# Shaping a minibinder for a bacterial protein-tyrosine-phosphatase

The surface that the binder covers on this bacterial protein-tyrosine-phosphatase consists mostly of loops bearing aromatic side chains, bordered by a helix with polar and positively charged residues. The 64-residue minibinder lays two helices across it.

Target sequence: MNKSPIRILFVCLGNICRSPLGEGIFKQLIREQGLEDRFVVDSAGTAGYHTGSLPDPGSRRAAQRRGYSIDDQRARQISSKDLEEFDYVIAMDRSNRRNIERLGKGTAKLLLLREFDPELRTEESDFDVPDPWSLGDDAFEETYMIIERSCRKLLHMLIDRHGLRIDRQN

Starting binder: QDEAYEILHRLHQQNNDIRDEYAELKQKFGGDDEAVGKILEAMEKEMEEFQRMLFELKEELEKQ

Computed backbone of the complex, before any changes:
């Protein structure tokens, strides 16, 4: 391990529906690329409503349908310490971004996840990942797919920016 | 019922919108005024209680 890992934090409102999927999906993607040792991946919420809770059953089912589990995750609230410890803080929507900004300045780059969505059209300006809470599995599936395709592009950007290559590291 | 869950979803979104506006209000007025601070704290507790009740209502609807 010749370089410090890239620290990435996915953030939504309650840390039970969207950001647990961001964490889970990104972990799956870096595993597929053999890059697990190059990242530290976590998630948090802008609110503390659900601190200590499992991810929402809808999100847990969405992961289970793909053959993996997020049941080891527990909700937590983001703090200003996170803005100093993480390299990238990834907001699920513009409300999350505003609430993260209210914590103050830190060294982390604050990004909006859906800006990486390759299916987002130029005439559409909605860069929010929809919140599926209280809706059925179809809504959680749609949210999952948005997060996954956005995370693939995010990972590609991080690989390029940080020179991460399987064949010739560094 | 699908209609009940759709209404529940909208109430959830509306409460989140109120919480966003509240956060802006707290940031502008929550500093040095003790009386304002107490009112803001009470408002925050009401929004948290409303969210808790939405969760409970969803659980009860799922038992039908």
């Amino acid at each position: 391990m010749n370089k410090s890992p890239i620290r990435i934090l996915f953030v939504c409102l309650g840390n039970i529906c969207r950001s647990p999927l961001g964490e889970g999906i990104f972990k799956q993607l870096i595993r597929e690329q053999g890059l697990e040792d190059r990242f530290v991946v976590d998630s948090a919420g802008t609110a503390g409503y659900h601190t200590g809770s499992l991810p929402d059953p809808g999100s847990r089912r969405a992961a289970q349908r793909r053959g993996y589990s997020i049941d080891d995750q527990r909700a937590r609230q983001i703090s200003s310490k996170d803005l100093e410890e993480f390299d990238y803080v990834i907001a699920m929507d513009r409300s999350n971004r505003r609430n993260i900004e209210r914590l103050g300045k830190g060294t982390a780059k604050l990004l909006l996840l859906r800006e990486f969505d390759p299916e987002l059209r130029t005439e559409e300006s909605d860069f929010d990942v929809p919140d599926p809470w209280s809706l059925g599995d179809d809504a959680f599936e749609e949210t999952y797919m948005i997060i996954e395709r956005s995370c693939r592009k995010l990972l590609h950007m991080l690989i390029d920016r940080h020179g991460l290559r399987i064949d010739r590291q560094n | 019922q699908d209609e009940a869950y759709e209404i529940l979803h909208r109430l959830h979104q509306q409460n989140n919108d109120i919480r966003d506006e509240y956060a802006e209000l707290k940031q502008k007025f929550g500093g040095d005024d003790e009386a304002v601070g107490k009112i803001l704290e009470a408002m925050e507790k009401e929004m948290e209680e409303f969210q808790r009740m939405l969760f409970e209502l969803k659980e009860e609807l799922e038992k039908q």

All structures here are computed models, and every binding outcome is predicted from them rather than measured. Residues belong to the binder unless marked as the target's.

## 1. D20→S/E24→Q/Q27→W

What happens when helix 1 loses two acids and gains a tryptophan?

Result: Predicted affinity decreases, so the starting design stays. D20 originally hydrogen-bonds to target S95 and forms a salt bridge with target R98. Removing negative charge beside the target's arginines may hurt, but the variant cannot be placed reliably enough to tell.

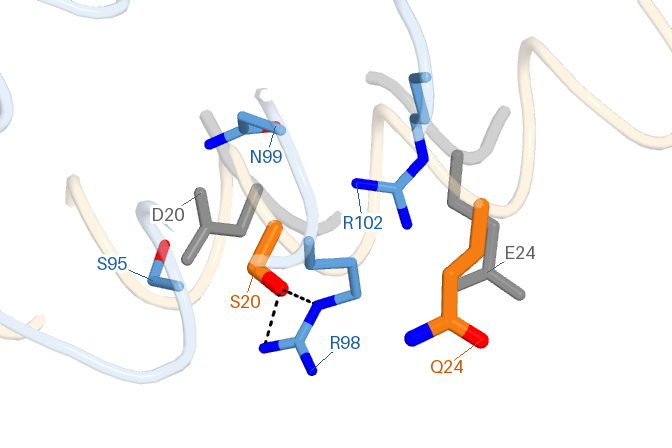
D20→S/E24→Q near target S95, R98, N99 and R102, with old side chains gray, new ones orange and target residues blue. Throughout, dashed lines are the polar contacts of just the one model drawn; the text counts only contacts that most of the models share.

## 2. Q13→P/D20→L/E48→P

How does the starting design respond to a leucine and a proline in each helix?

Result: Predicted affinity decreases sharply, and the replacements are dropped. No dependable binding arrangement emerges. Leucine cannot reproduce the polar bonds of D20, and prolines may distort both helices, including where E48 rests against target Y49.

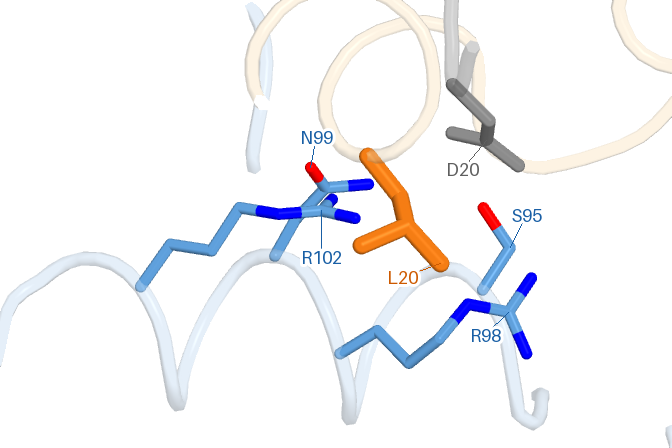
D20→L, overlaid on the earlier design's pose, near target S95, R98, N99 and R102.

## 3. R19→Y/Q27→Y/E48→A

What do two tyrosines and an alanine do?

Result: Predicted affinity increases, making this the best design so far. Where R19 hydrogen-bonds to target Y49, Y19 lies against target A47 and Y49 and bonds to the backbone of target T46. Y27 reaches target R102, which also gains a salt bridge from E24, while A48 keeps contact with target Y49. The rings plausibly fit the surface more closely, though no replacement is tested alone.

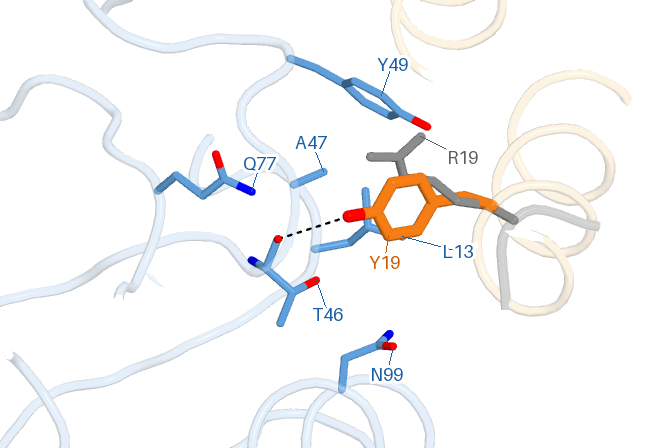
R19→Y among target residues including T46, A47 and Y49.

## 4. A48→N

How does asparagine compare with the new alanine?

Result: Predicted affinity decreases, so A48 stays. Alanine nestles against target Y49, whereas asparagine only grazes it. A small, helix-favoring methyl group probably suits this spot better than a short polar amide.

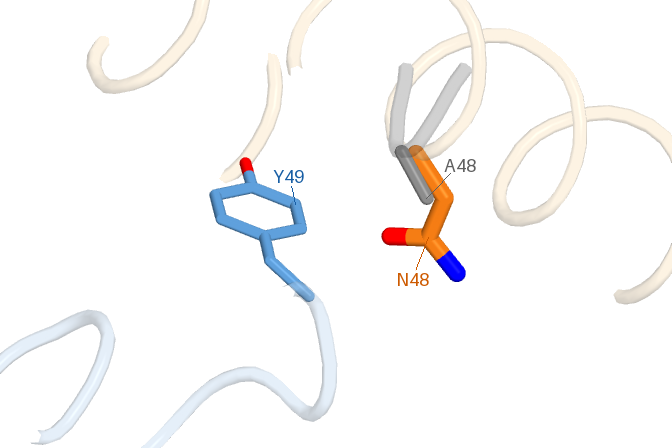
A48→N beside target Y49.

## 5. E24→Q

Does the charge at position 24 matter?

Result: Predicted affinity is essentially unchanged, and E24 is retained. Glutamine trades the salt bridge with target R102 for a hydrogen bond and close contact, which apparently compensate.

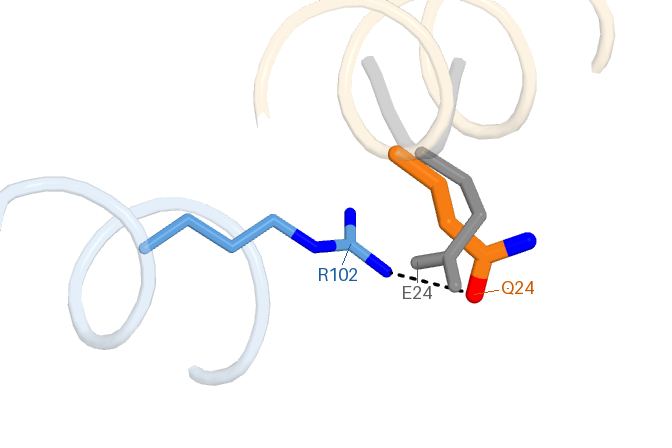
E24→Q beside target R102.

## 6. Y5→K

What follows from exchanging this ring for lysine?

Result: Predicted affinity holds steady, and lysine is not adopted. Both residues hydrogen-bond to target S134 through their own backbone, which probably makes the side chain unimportant.

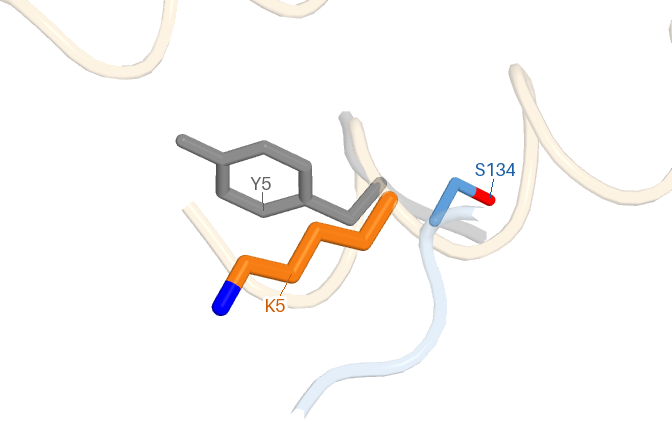
Y5→K beside target S134.

## 7. Y5→F/R52→H/F55→D

How does an acid at position 55 fare alongside these other replacements?

Result: Predicted affinity increases, and all three are carried forward. F55 contacts target I16, H50 and W133; D55 instead hydrogen-bonds to target H50, and K58 gains a salt bridge with target D56. F5 keeps the backbone bond, while H52 loses the faint contact of R52 with target Y49. The new polar pairings may outweigh the lost packing, but individual contributions cannot be separated.

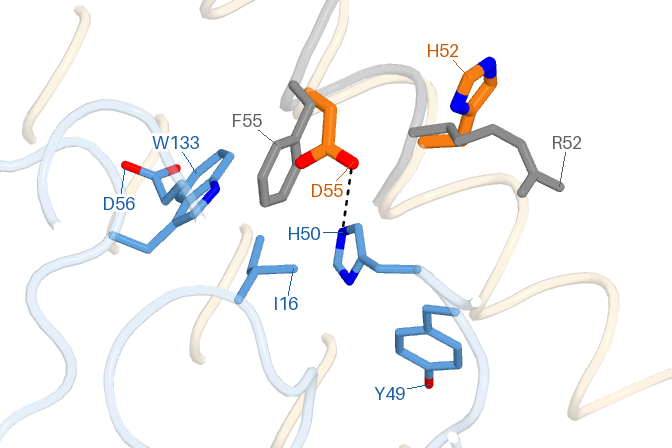
R52→H/F55→D with target I16, Y49, H50, D56 and W133.

## 8. E24→I/L54→M/D55→S

What if two acids become neutral and leucine becomes methionine?

Result: Predicted affinity stays about level, leaving the best design so far in place. I24 rests against target R102, but M54 and S55 only brush target W133. The bond to target H50 and the salt bridges to target R102 and D56 disappear. The contacts do not explain why this costs so little.

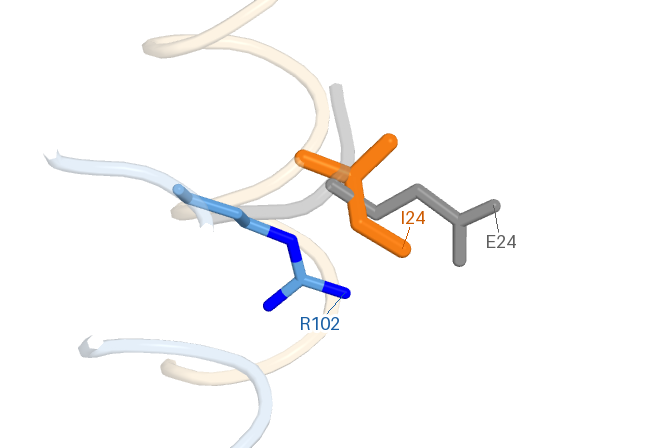
E24→I beside target R102.

## 9. A23→M/Q51→N/D55→P

What comes of combining methionine, a shorter amide and proline?

Result: Predicted affinity decreases steeply, and none is kept. Position 23 shifts from target R102 to target N99, and N51 still meets target Y49. P55 loses the bond to target H50, and K58 its salt bridge. Since design 8 tolerates both losses, distortion of helix 2 by proline is a likelier cause, though unproven.

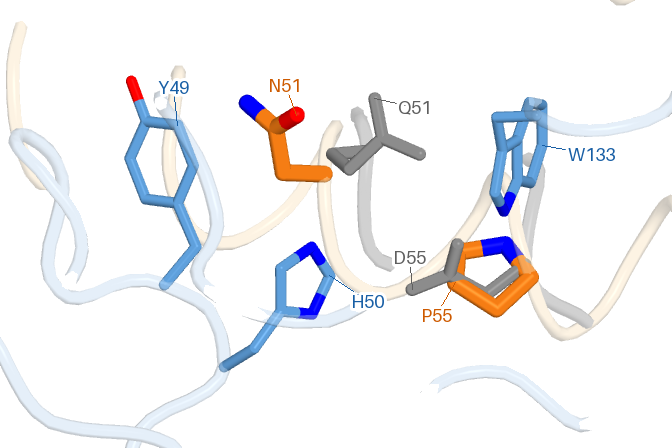
Q51→N/D55→P near target Y49, H50 and W133.

## 10. N15→D/E44→Q/K58→L

How do three changes of charge play out?

Result: A large decrease in predicted affinity rules this design out. Beforehand, N15 and E44 hardly reach the target, while K58 pairs with target D56 and lies along target W133 and S134. Losing lysine is therefore a reasonable suspect, but the variant's placement is too uncertain to show new contacts.

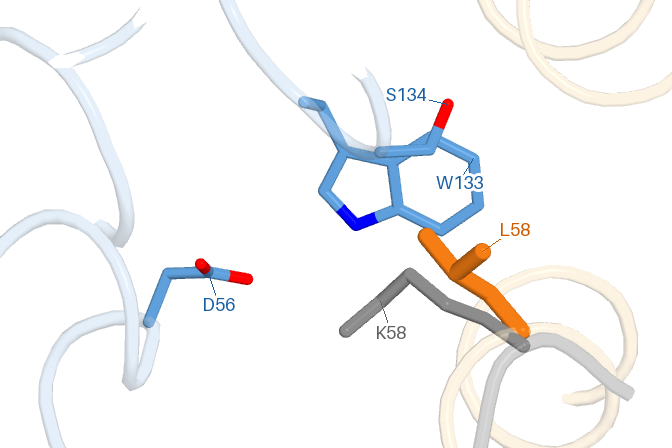
K58→L, overlaid on the earlier design's pose, near target D56, W133 and S134.

## 11. D20→E

Does lengthening this acid make a difference?

Result: Predicted affinity barely moves, so D20 remains. Aspartate hydrogen-bonds to target S95 and N99 and, through its backbone, to target R102. Glutamate keeps only the first of these bonds but adds a salt bridge with target R98, apparently an even trade.

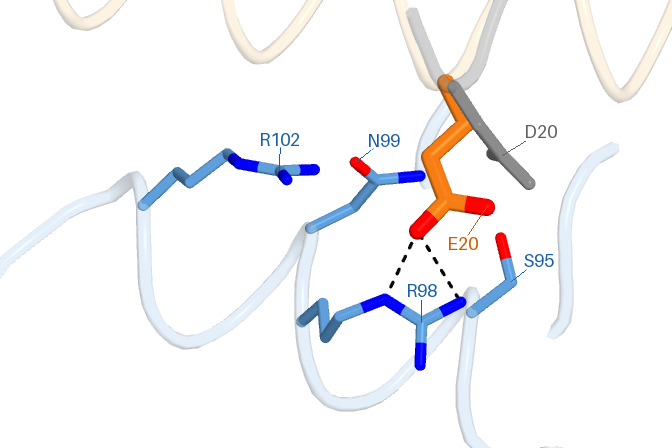
D20→E near target S95, R98, N99 and R102.

## 12. E6→V/L54→Y/K58→N

What happens with valine early in helix 1 and two replacements late in helix 2?

Result: Predicted affinity decreases greatly, and the design is set aside. Position 6 has little contact either way. Y54 still meets target W133, and N58 target W133 and S134, but the salt bridge to target D56 is gone. That bridge is dispensable in design 8, so lysine's length or charge, or tyrosine's bulk, may matter more.

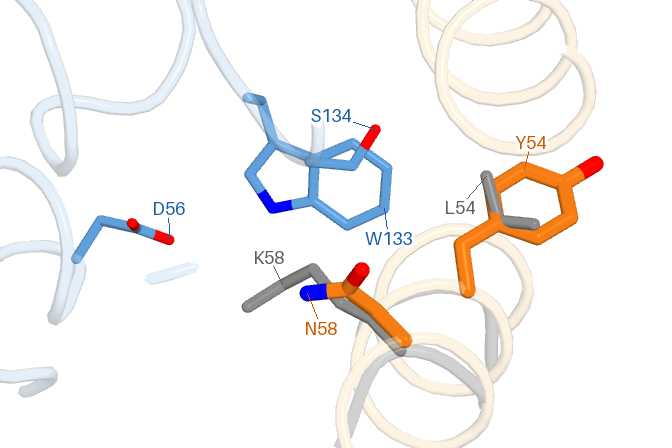
L54→Y/K58→N near target D56, W133 and S134.

## 13. E24→I

What does isoleucine at position 24 do alone?

Result: There is no appreciable change in predicted affinity, and E24 stays. Nonpolar contact with target R102 seems to substitute for the salt bridge, even though A23 loses touch with that arginine and K58 no longer pairs with target D56.

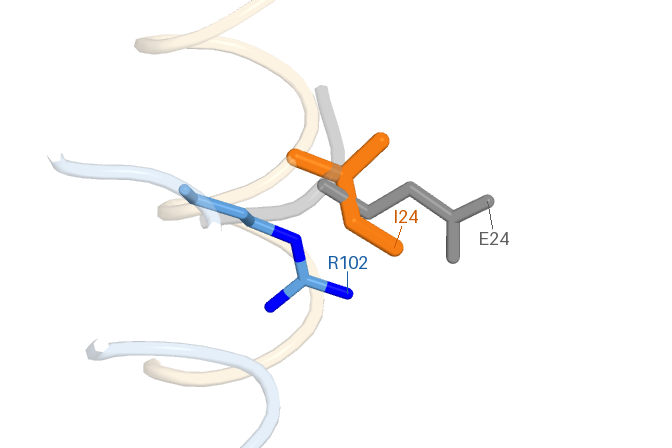
E24→I next to target R102.

## 14. D20→S

How does serine at position 20 fare by itself?

Result: Predicted affinity is much the same, and D20 is kept. Serine preserves the hydrogen bonds to target S95 and N99, suggesting that charge is optional here. Two replacements from design 1 have now proved neutral singly, although in later backgrounds, so W27 or the combination may explain that decrease.

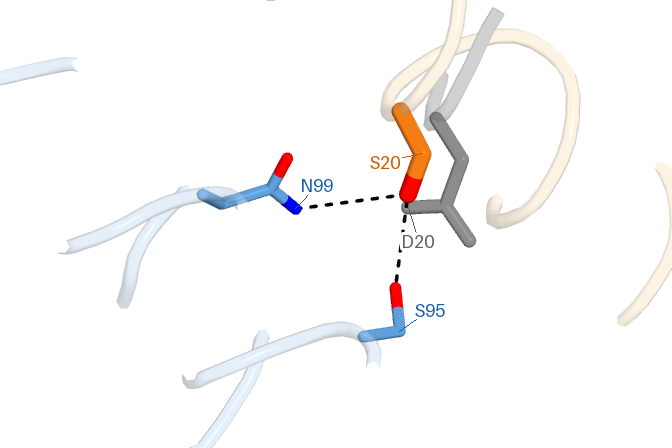
D20→S beside target S95 and N99.

## 15. D20→N/E24→F/Q51→Y

What is the effect of an amide and two aromatic rings?

Result: Predicted affinity decreases, and the best design so far stands. N20 bonds to target N99 but no longer to target S95, while F24 and Y51 contact target R102 and Y49, respectively. Elsewhere, H12 loses its bond to target D131, and D55 its bond to target H50. The bulky rings may nudge the whole binder out of position.

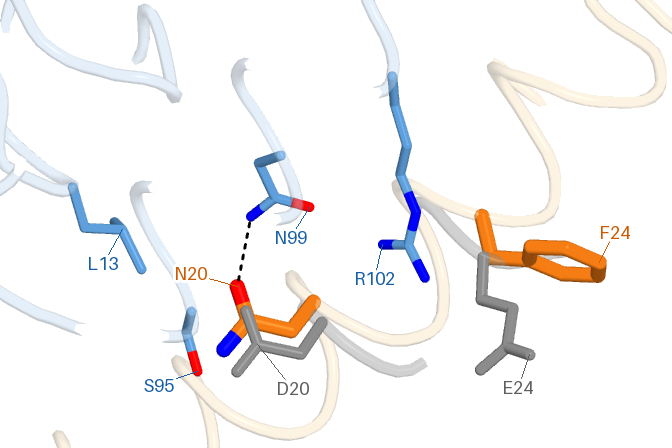
D20→N/E24→F with target L13, S95, N99 and R102.

## 16. A23→V

How does valine compare with alanine at position 23?

Result: Predicted affinity increases, and valine is kept. Alanine contacts only target R102, whereas valine spans target N99 and R102, probably filling spare room against that helix. E24 also gains a salt bridge with target R98, and Y19 settles against target T46.

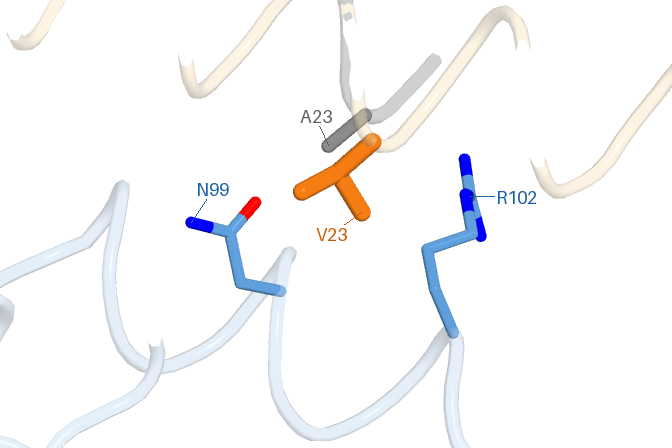
A23→V beside target N99 and R102.

## The overall best design

Design 16 is the best overall, with predicted affinity far above the start and a confidently modeled interface. It carries Y5→F/R19→Y/A23→V/Q27→Y/E48→A/R52→H/F55→D.

Final binder: QDEAFEILHRLHQQNNDIYDEYVELKYKFGGDDEAVGKILEAMEKEMAEFQHMLDELKEELEKQ

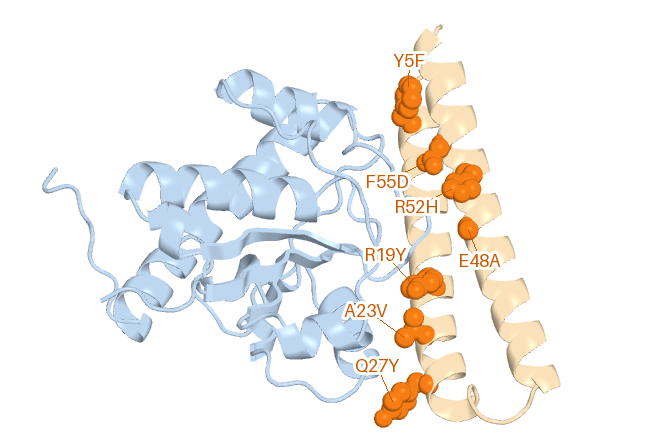
The whole final complex, with the target pale blue, the binder pale orange and side chains that differ from the start as orange spheres.

## What this target wants from a binder

Against the target's helix, the predictions favor valine at position 23, the only improvement isolated by a single replacement. Position 20 suits a hydrogen-bonding side chain such as aspartate, glutamate or serine. Position 24 accepts glutamate, glutamine or isoleucine against target R102, which Y27 also covers.

On the loops, the favored design surrounds target Y49 with an aromatic Y19, a small A48, M47 and Q51. H12, L54 and the long K58 lie against target W133. Hydrogen bonds link H9 and the F5 backbone to that same loop, H12 and Q13 to target D131, and D55 to target H50, although serine at 55 is tolerated in combination.

The predictions disfavor asparagine at 48. With less certainty, because the replacements come in groups, they also argue against prolines within the helices, losing K58, and placing large rings at 24 and 51 together.